The target is a fascin-like domain-containing protein from Priestia aryabhattai.

Target sequence: MYYYDPYSNRYLDDSFINQRQTWRMALRGFNGKYVAAPDGGTHRQLIADRDVRDIWETFTLIQTPWEGRDRYALRTHNGTFVTADLANNGIVKADARHIGEWEIFRVHFFMWERRPRLALQADRGNGYYVSADPNKGYQLAADRPGVGEWERFGYEYF

Starting minibinder sequence: NKEEIEKMYEELVKILKELQEKQYDIYQNSAGTEKGKKELKIINMLISMVMEMIMMLMKILEQ

Computed backbone of the complex, before any changes:
């Protein structure tokens, strides 16, 4: 039996819909600052500039079971989805109303310098990693071919 | 001791990846069957448990 899923804008069978897992999380750029989706990120690029975790810095990590293999979407407090805008140099906003290809990230979890870190790869898009670029005020974009300092994020679940 | 916790974190991440691979395989091959639904419930419970363990270890590792 298939049901319409408004998040992915497709019909999914009920075992798929009923098995979607989510976790509340915050991300930190390499600068130690929280990633914010200002006003939910619908008009402004995500940015790693916050000292305090509040509503703009709270994301829901959503497993995408149809993609499996370490793929997730991220939802802001507004209920929209984080997207790598491949038509605009991979800038990261949160103006997607559905989980499409630009909203699916491969999340790489690893240890770096004895601390847990993750990297976000626009896996269904340009294949680039999300950076918090200090030369662009720590605004997020999927614009790096590999994982360096700017692409390593701290994270916390809550 | 901290090195052991780091190894535990890395192993849990590996287990999570393996569970998600099994979850994907069940979805592709047997979703909608009663057997597949039962297996997904078990896999999802295991994923939740592993994520909880990862969360506990992260508190130690991040201080």
């Amino acid at each position: 039996m298939y049901y319409y899923d408004p998040y992915s804008n497709r019909y999914l069978d009920d075992s798929f819909i009923n098995q979607r897992q989510t976790w509340r999380m915050a991300l930190r750029g390499f600068n130690g600052k929280y990633v914010a989706a200002p006003d939910g990120g619908t008009h402004r690029q995500l940015i790693a500039d916050r000292d305090v975790r509040d509503i703009w810095e709270t994301f829901t990590l959503i497993q995408t079971p149809w993609e499996g293999r370490d793929r997730y979407a991220l939802r802001t407090h507004n209920g929209t989805f984080v997207t790598a805008d491949l038509a605009n140099n991979g800038i990261v906003k949160a103006d997607a109303r559905h989980i499409g290809e630009w909203e699916i990230f491969r999340v790489h979890f690893f240890m770096w310098e004895r601390r847990p870190r993750l990297a976000l790869q626009a896996d269904r898009g340009n294949g680039y990693y999300v950076s918090a670029d200090p030369n662009k005020g720590y605004q997020l974009a999927a614009d790096r071919p590999g994982v360096g300092e700017w692409e390593r994020f701290g994270y916390e679940y809550f | 001791n901290k090195e052991e916790i780091e190894k535990m974190y890395e192993e849990l991440v590996k287990i999570l990846k393996e569970l998600q691979e099994k979850q994907y395989d069940i979805y592709q091959n047997s979703a909608g069957t009663e057997k597949g639904k039962k297996e997904l419930k078990i896999i999802n419970m295991l994923i939740s448990m592993v994520m909880e363990m990862i969360m506990m270890l992260m508190k130690i590792l991040e201080q």

All structures and outcomes here are model predictions, not experimental measurements.

Problem: Would you expect K17F and S48D to help this binder engage the target?

Solution: No, predicted engagement seems unaffected, so the starting design remains the parent. In the binder's first helix, Phe17 gives up lysine's salt bridge to target Asp70 and rests against Arg69 and Asp70. In the second helix, Asp48 trades serine's hydrogen bond to target Gln21 for a salt bridge to Arg20. Gains and losses may cancel.

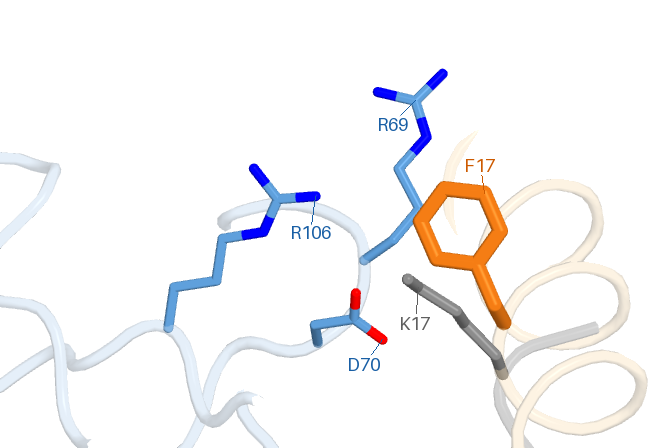
K17F near target Arg69, Asp70 and Arg106, with the old side chain gray, the new one orange and target residues blue. Dashes in these pictures mark polar contacts in a single prediction; some don't hold up in repeat predictions, and the text doesn't count them.

Problem: Does M51F help or hurt?

Solution: It helps in the prediction, and this design becomes the parent. Met51, in the second helix, lies against target Trp23 and Tyr157; phenylalanine touches Trp23 and Phe109, while binder Glu52 gains a hydrogen bond to Tyr157. A rigid, nonpolar ring probably suits this aromatic patch better than a flexible chain.

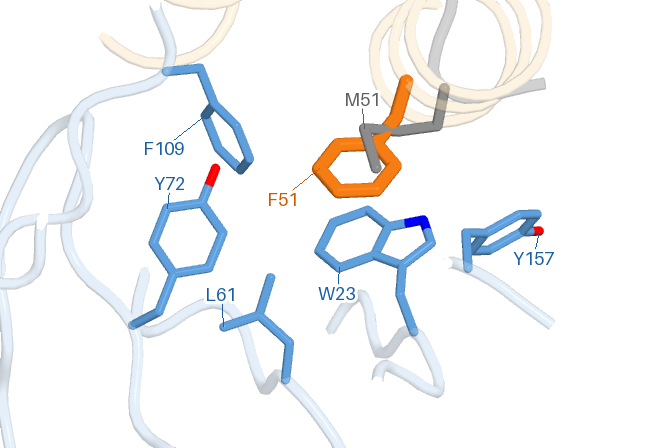
M51F with target Trp23, Leu61, Tyr72, Phe109 and Tyr157.

Problem: Were the binder to carry Y27D and F51W, how would it fare relative to the parent?

Solution: Likely far worse, and both are dropped. The model cannot place this binder reliably. Aspartate removes a first-helix ring that covered target Phe16 and Pro65, while tryptophan may be too bulky beside target Trp23 and Phe109. Either could be responsible.

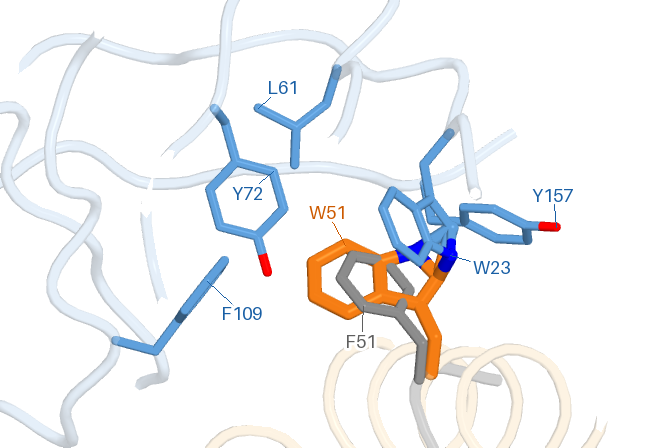
F51W with target Trp23, Leu61, Tyr72, Phe109 and Tyr157.

Problem: Would you expect Q23K and N44F to improve engagement?

Solution: No, they should hinder it greatly, and the parent stays. In the first helix, Gln23 hydrogen-bonds to target Gln63 and touches Pro65, but lysine hardly reaches either. In the second, Phe44 loses asparagine's hydrogen bond to target Gln19, making only a backbone bond to Gln21. Losing polar pairings on both helices may explain the drop.

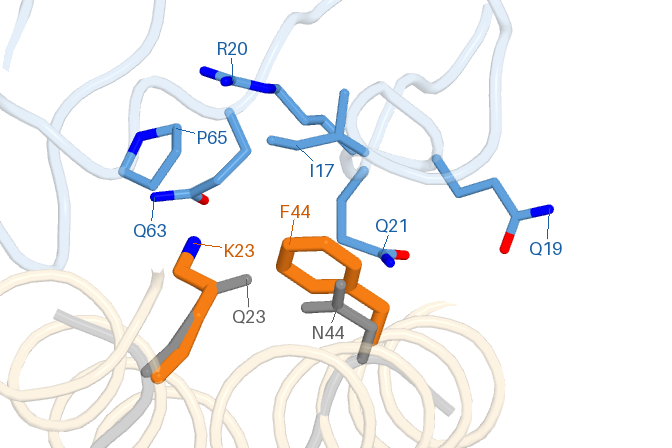
N44F and Q23K with target Gln19, Gln21, Gln63 and Pro65.

Problem: Do Y24K and E62A help or hurt?

Solution: They hurt severely in the prediction, and neither is kept. No dependable complex emerges. The parent's Tyr24, in the first helix, lies along target Trp66, Glu67 and Gly68, and its Glu62, ending the second, forms salt bridges with target Arg115 and Arg117. The pair may remove an anchor from each end of the interface.

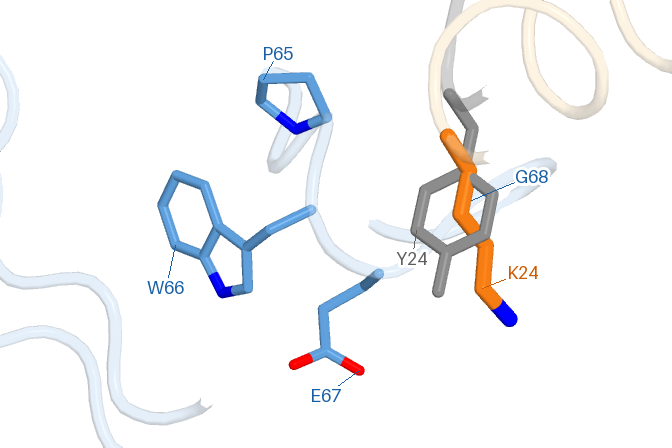
Y24K with target Pro65, Trp66, Glu67 and Gly68.

Problem: How would a binder carrying K2L and E21D fare against the parent?

Solution: Likely better, and both first-helix substitutions carry forward. Lys2 puts a positive charge near target Arg114 and Arg115; leucine removes it and only grazes Arg114. The shorter Asp21 keeps the salt bridge to target Arg69 and nestles against that residue. Less repulsion and a closer fit are both plausible, but cannot be separated.

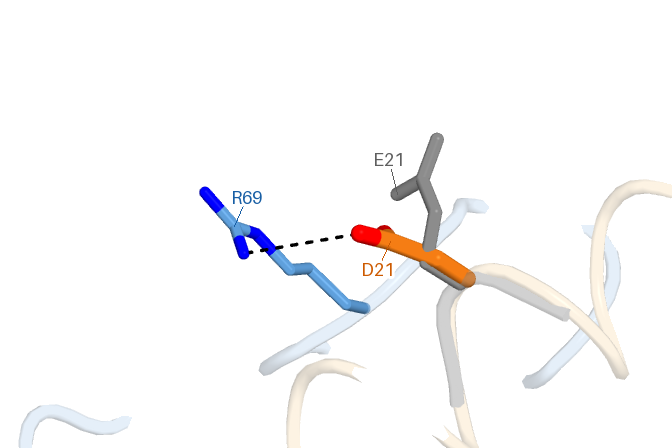
E21D with target Arg69.

Problem: Would you expect F51Y to help this binder engage the target?

Solution: No, it should hinder engagement greatly, so Phe51 stays. The parent's ring sits among target Trp23, Tyr72 and Tyr157, whereas the tyrosine design has no trustworthy placement. The added hydroxyl may be hard to fit, or costly to strip of water, in this largely nonpolar site.

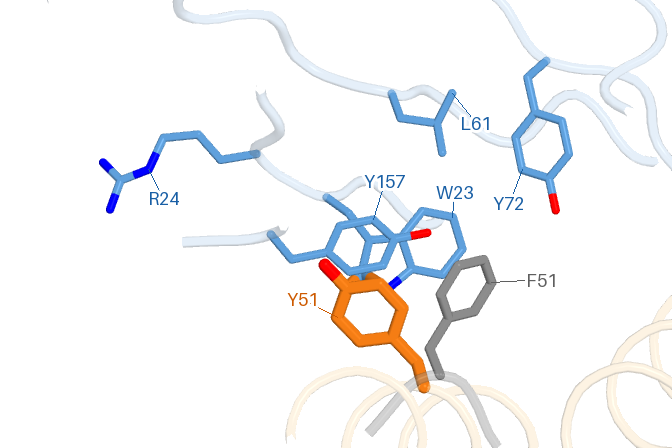
F51Y with target Trp23, Arg24, Leu61, Tyr72 and Tyr157.

Problem: Do Q28M and M58Q help or hurt?

Solution: They help in the prediction, giving a new parent. Position 28, in the first helix, only brushes target Trp66 with either side chain. In the second helix, Gln58 keeps methionine's contacts with target Pro116 and Tyr155, loses Tyr157, and hydrogen-bonds to the Tyr155 backbone. An amide that satisfies the target's backbone is a plausible benefit, though neither substitution is tested alone.

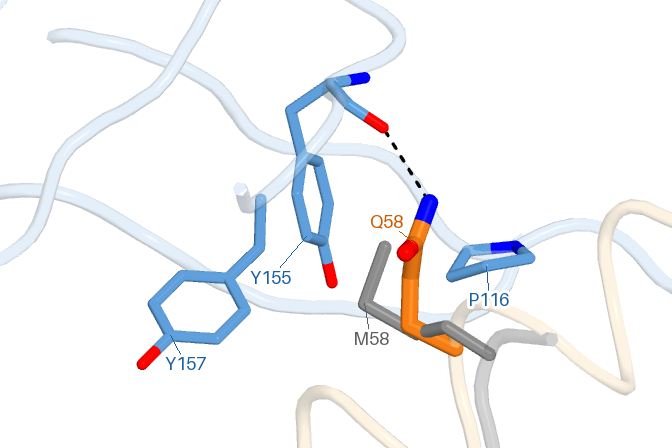
M58Q with target Pro116, Tyr155 and Tyr157.

Problem: Were the binder to carry Q20A and A31V, how would it fare?

Solution: Likely worse than the parent, which stays. Gln20, in the first helix, hydrogen-bonds to target Tyr72 and the Asp70 backbone; alanine can do neither and only touches Arg69. In the binder's loop, Val31 reaches target Phe16 where alanine had no lasting contact, but this apparently fails to compensate.

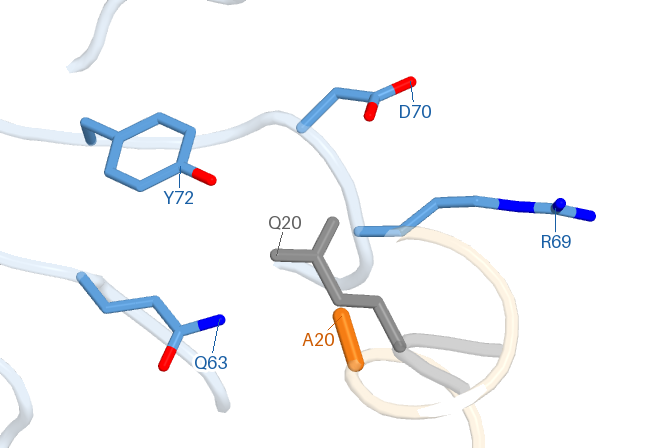
Q20A with target Gln63, Arg69, Asp70 and Tyr72.

Problem: Would you expect Y9R and F51L to improve engagement?

Solution: No, they should hinder it greatly, and both are discarded. The binder's position becomes uncertain. In the parent, first-helix Tyr9 lies against target Phe110, Met111 and Pro116, and Phe51 against target Trp23, Leu61, Phe109 and Tyr157. Arginine brings charge to one hydrophobic patch and leucine may underfill the other; their shares of the loss are unknown.

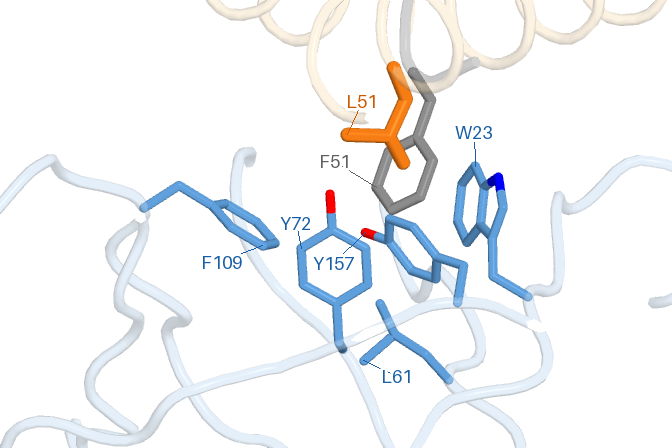
F51L with target Trp23, Leu61, Tyr72, Phe109 and Tyr157.

Problem: Do A31E and Q63L help or hurt?

Solution: Neither, by prediction, so the parent is unchanged. The binder's loop gains a contact from Glu31 to target Tyr2, while its last residue only skims target Arg115 as glutamine or leucine. Binder Ser48 loses its hydrogen bond to target Gln21. Both substituted positions seem peripheral.

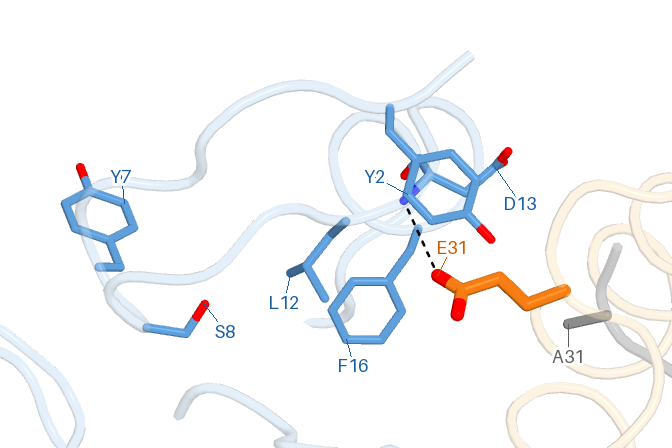
A31E with target Tyr2, Leu12, Asp13 and Phe16.

Problem: Were the binder to carry E10L, how would it compare with the parent?

Solution: Likely on par, and Glu10 stays. Both side chains lean from the first helix onto target Met111. Glutamate's methylene groups may already supply the nonpolar contact that leucine offers.

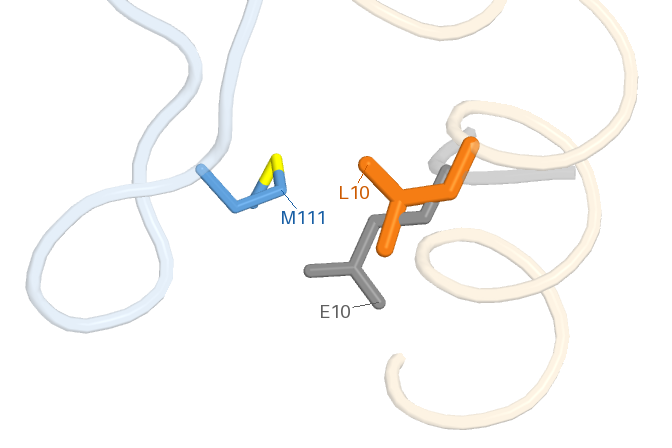
E10L with target Met111.

Problem: Would you expect V13M and S48L to help this binder engage the target?

Solution: No, they should hinder engagement, and neither is kept. Met13, in the first helix, touches target Phe109 as valine does, but binder Tyr9 loses target Pro116 and binder Glu10 loses target Met111. Leu48 forfeits serine's hydrogen bond to target Gln21. That bond also vanishes in designs that fare no worse, so crowding by the larger side chains may matter more.

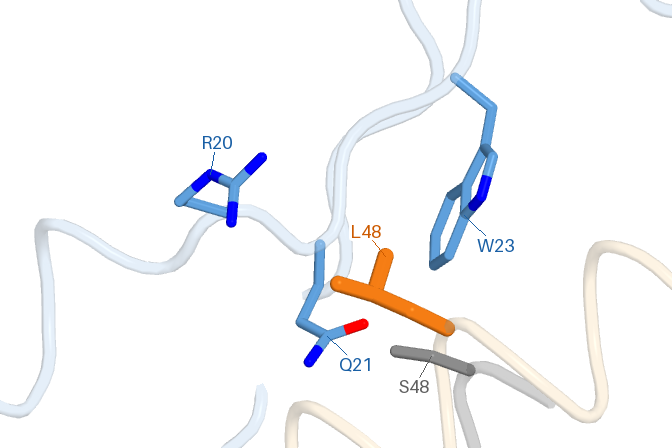
S48L with target Arg20, Gln21 and Trp23.

Problem: Do Y27R and N44H help or hurt?

Solution: They hurt in the prediction, so the parent stays. Tyr27 covers target Pro65 and Trp66; arginine keeps Trp66 but exchanges Pro65 for Phe16. His44 retains the backbone bond to target Gln21 and adds contacts with Asn18 and Gln19. Meanwhile, the salt bridge from binder Lys17 to target Asp70 disappears, as does the contact from binder Ile47 to target Trp23. The new contacts may come at the expense of overall fit.

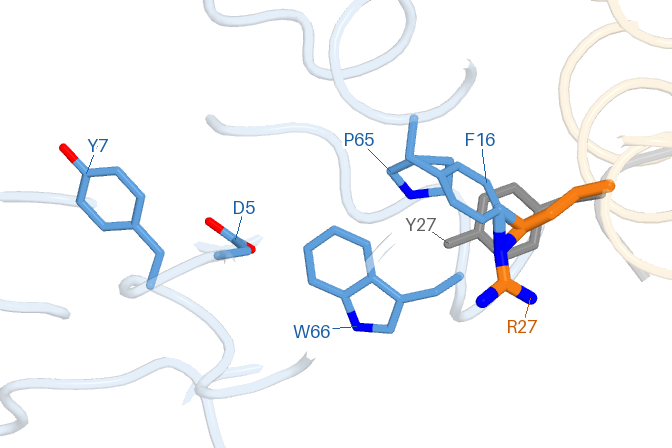
Y27R with target Phe16, Pro65 and Trp66.

Problem: How would a binder carrying Y9F and L40I fare against the parent?

Solution: Likely on par, and neither is adopted. Phe9 keeps tyrosine's contacts with target Phe110, Met111 and Pro116 but loses its hydrogen bond to Tyr155, suggesting that the ring matters more than the hydroxyl. Position 40, in the second helix, makes no persistent target contact either way.

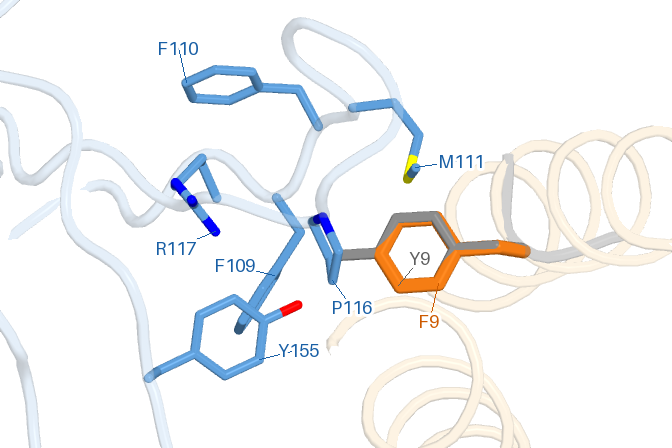
Y9F with target Phe110, Met111, Pro116 and Tyr155.

Problem: Would you expect F51Y to improve engagement in the present parent, which includes Met28 and Gln58?

Solution: No, it should hinder engagement, and Phe51 remains. Tyr51 keeps target Trp23 and hydrogen-bonds to Tyr72, but loses phenylalanine's contacts with Leu61, Phe109 and Tyr157. The hydroxyl again appears ill-suited, here perhaps steering the ring away from its nonpolar neighbours.

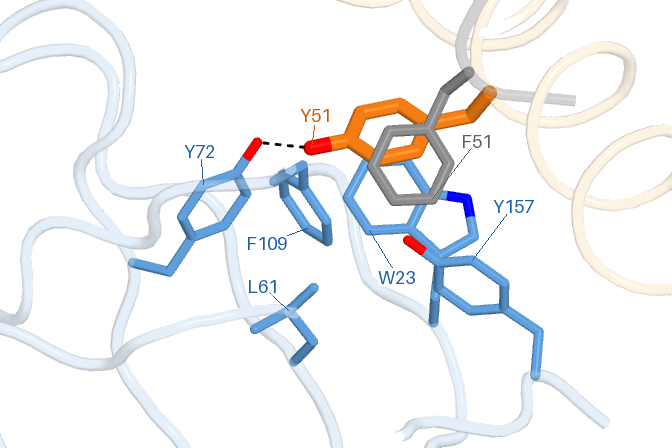
F51Y with target Trp23, Leu61, Tyr72, Phe109 and Tyr157.

Problem: Do L2Y and E10I help or hurt?

Solution: Neither, by prediction, and the parent stands. Where leucine makes scant contact, Tyr2 of the binder hydrogen-bonds to target Arg115 and the Arg114 backbone, but binder Glu6 no longer nestles against Arg114. Ile10 touches target Met111 as glutamate does. Bonds at this probably exposed edge may gain little over bonds to water.

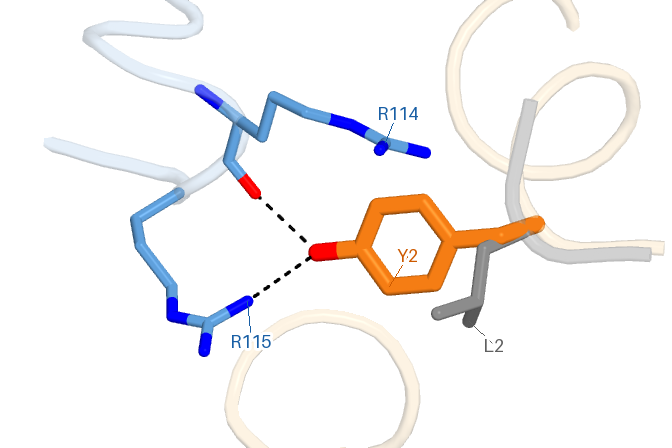
L2Y with target Arg114 and Arg115.

The best design carries K2L, E21D, Q28M, M51F and M58Q. It is predicted to engage the target far better than the start, with a confidently modelled interface.

Final sequence: NLEEIEKMYEELVKILKELQDKQYDIYMNSAGTEKGKKELKIINMLISMVFEMIMMLQKILEQ

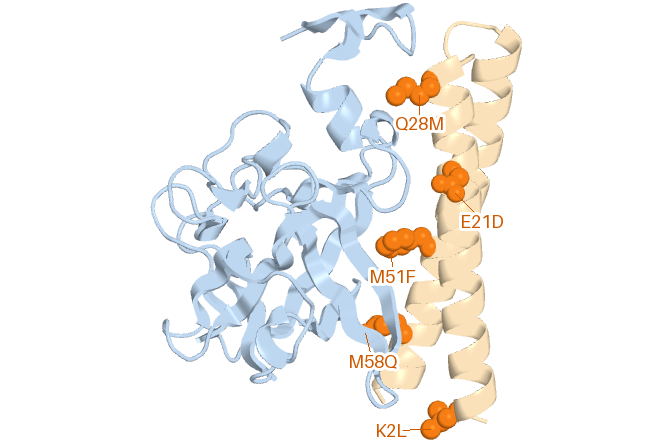
The whole final complex, with the target pale blue, the binder pale orange and side chains that differ from the start as orange spheres.

The predictions favor phenylalanine at binder position 51, against target Trp23, Leu61, Phe109 and Tyr157. This preference is the best supported: methionine and tyrosine both fare worse as single changes. Evidence from paired substitutions favors aromatic rings at binder position 9, by target Met111 and Pro116, and at 24 and 27, along the target's Pro65 to Gly68 stretch. It also favors binder glutamines at 20, 23 and 58, hydrogen-bonding to target Tyr72, Gln63 and the Tyr155 backbone, respectively.

Near the target's arginines, the predictions favor acids at binder positions 21 and 62 and an uncharged residue at 2. Position 10 tolerates acidic or aliphatic side chains. They argue against a hydroxyl on the ring at 51 and, less certainly, against charges in place of the interface rings, larger residues at 13, 44 and 48, or extra contacts gained by disturbing the central fit.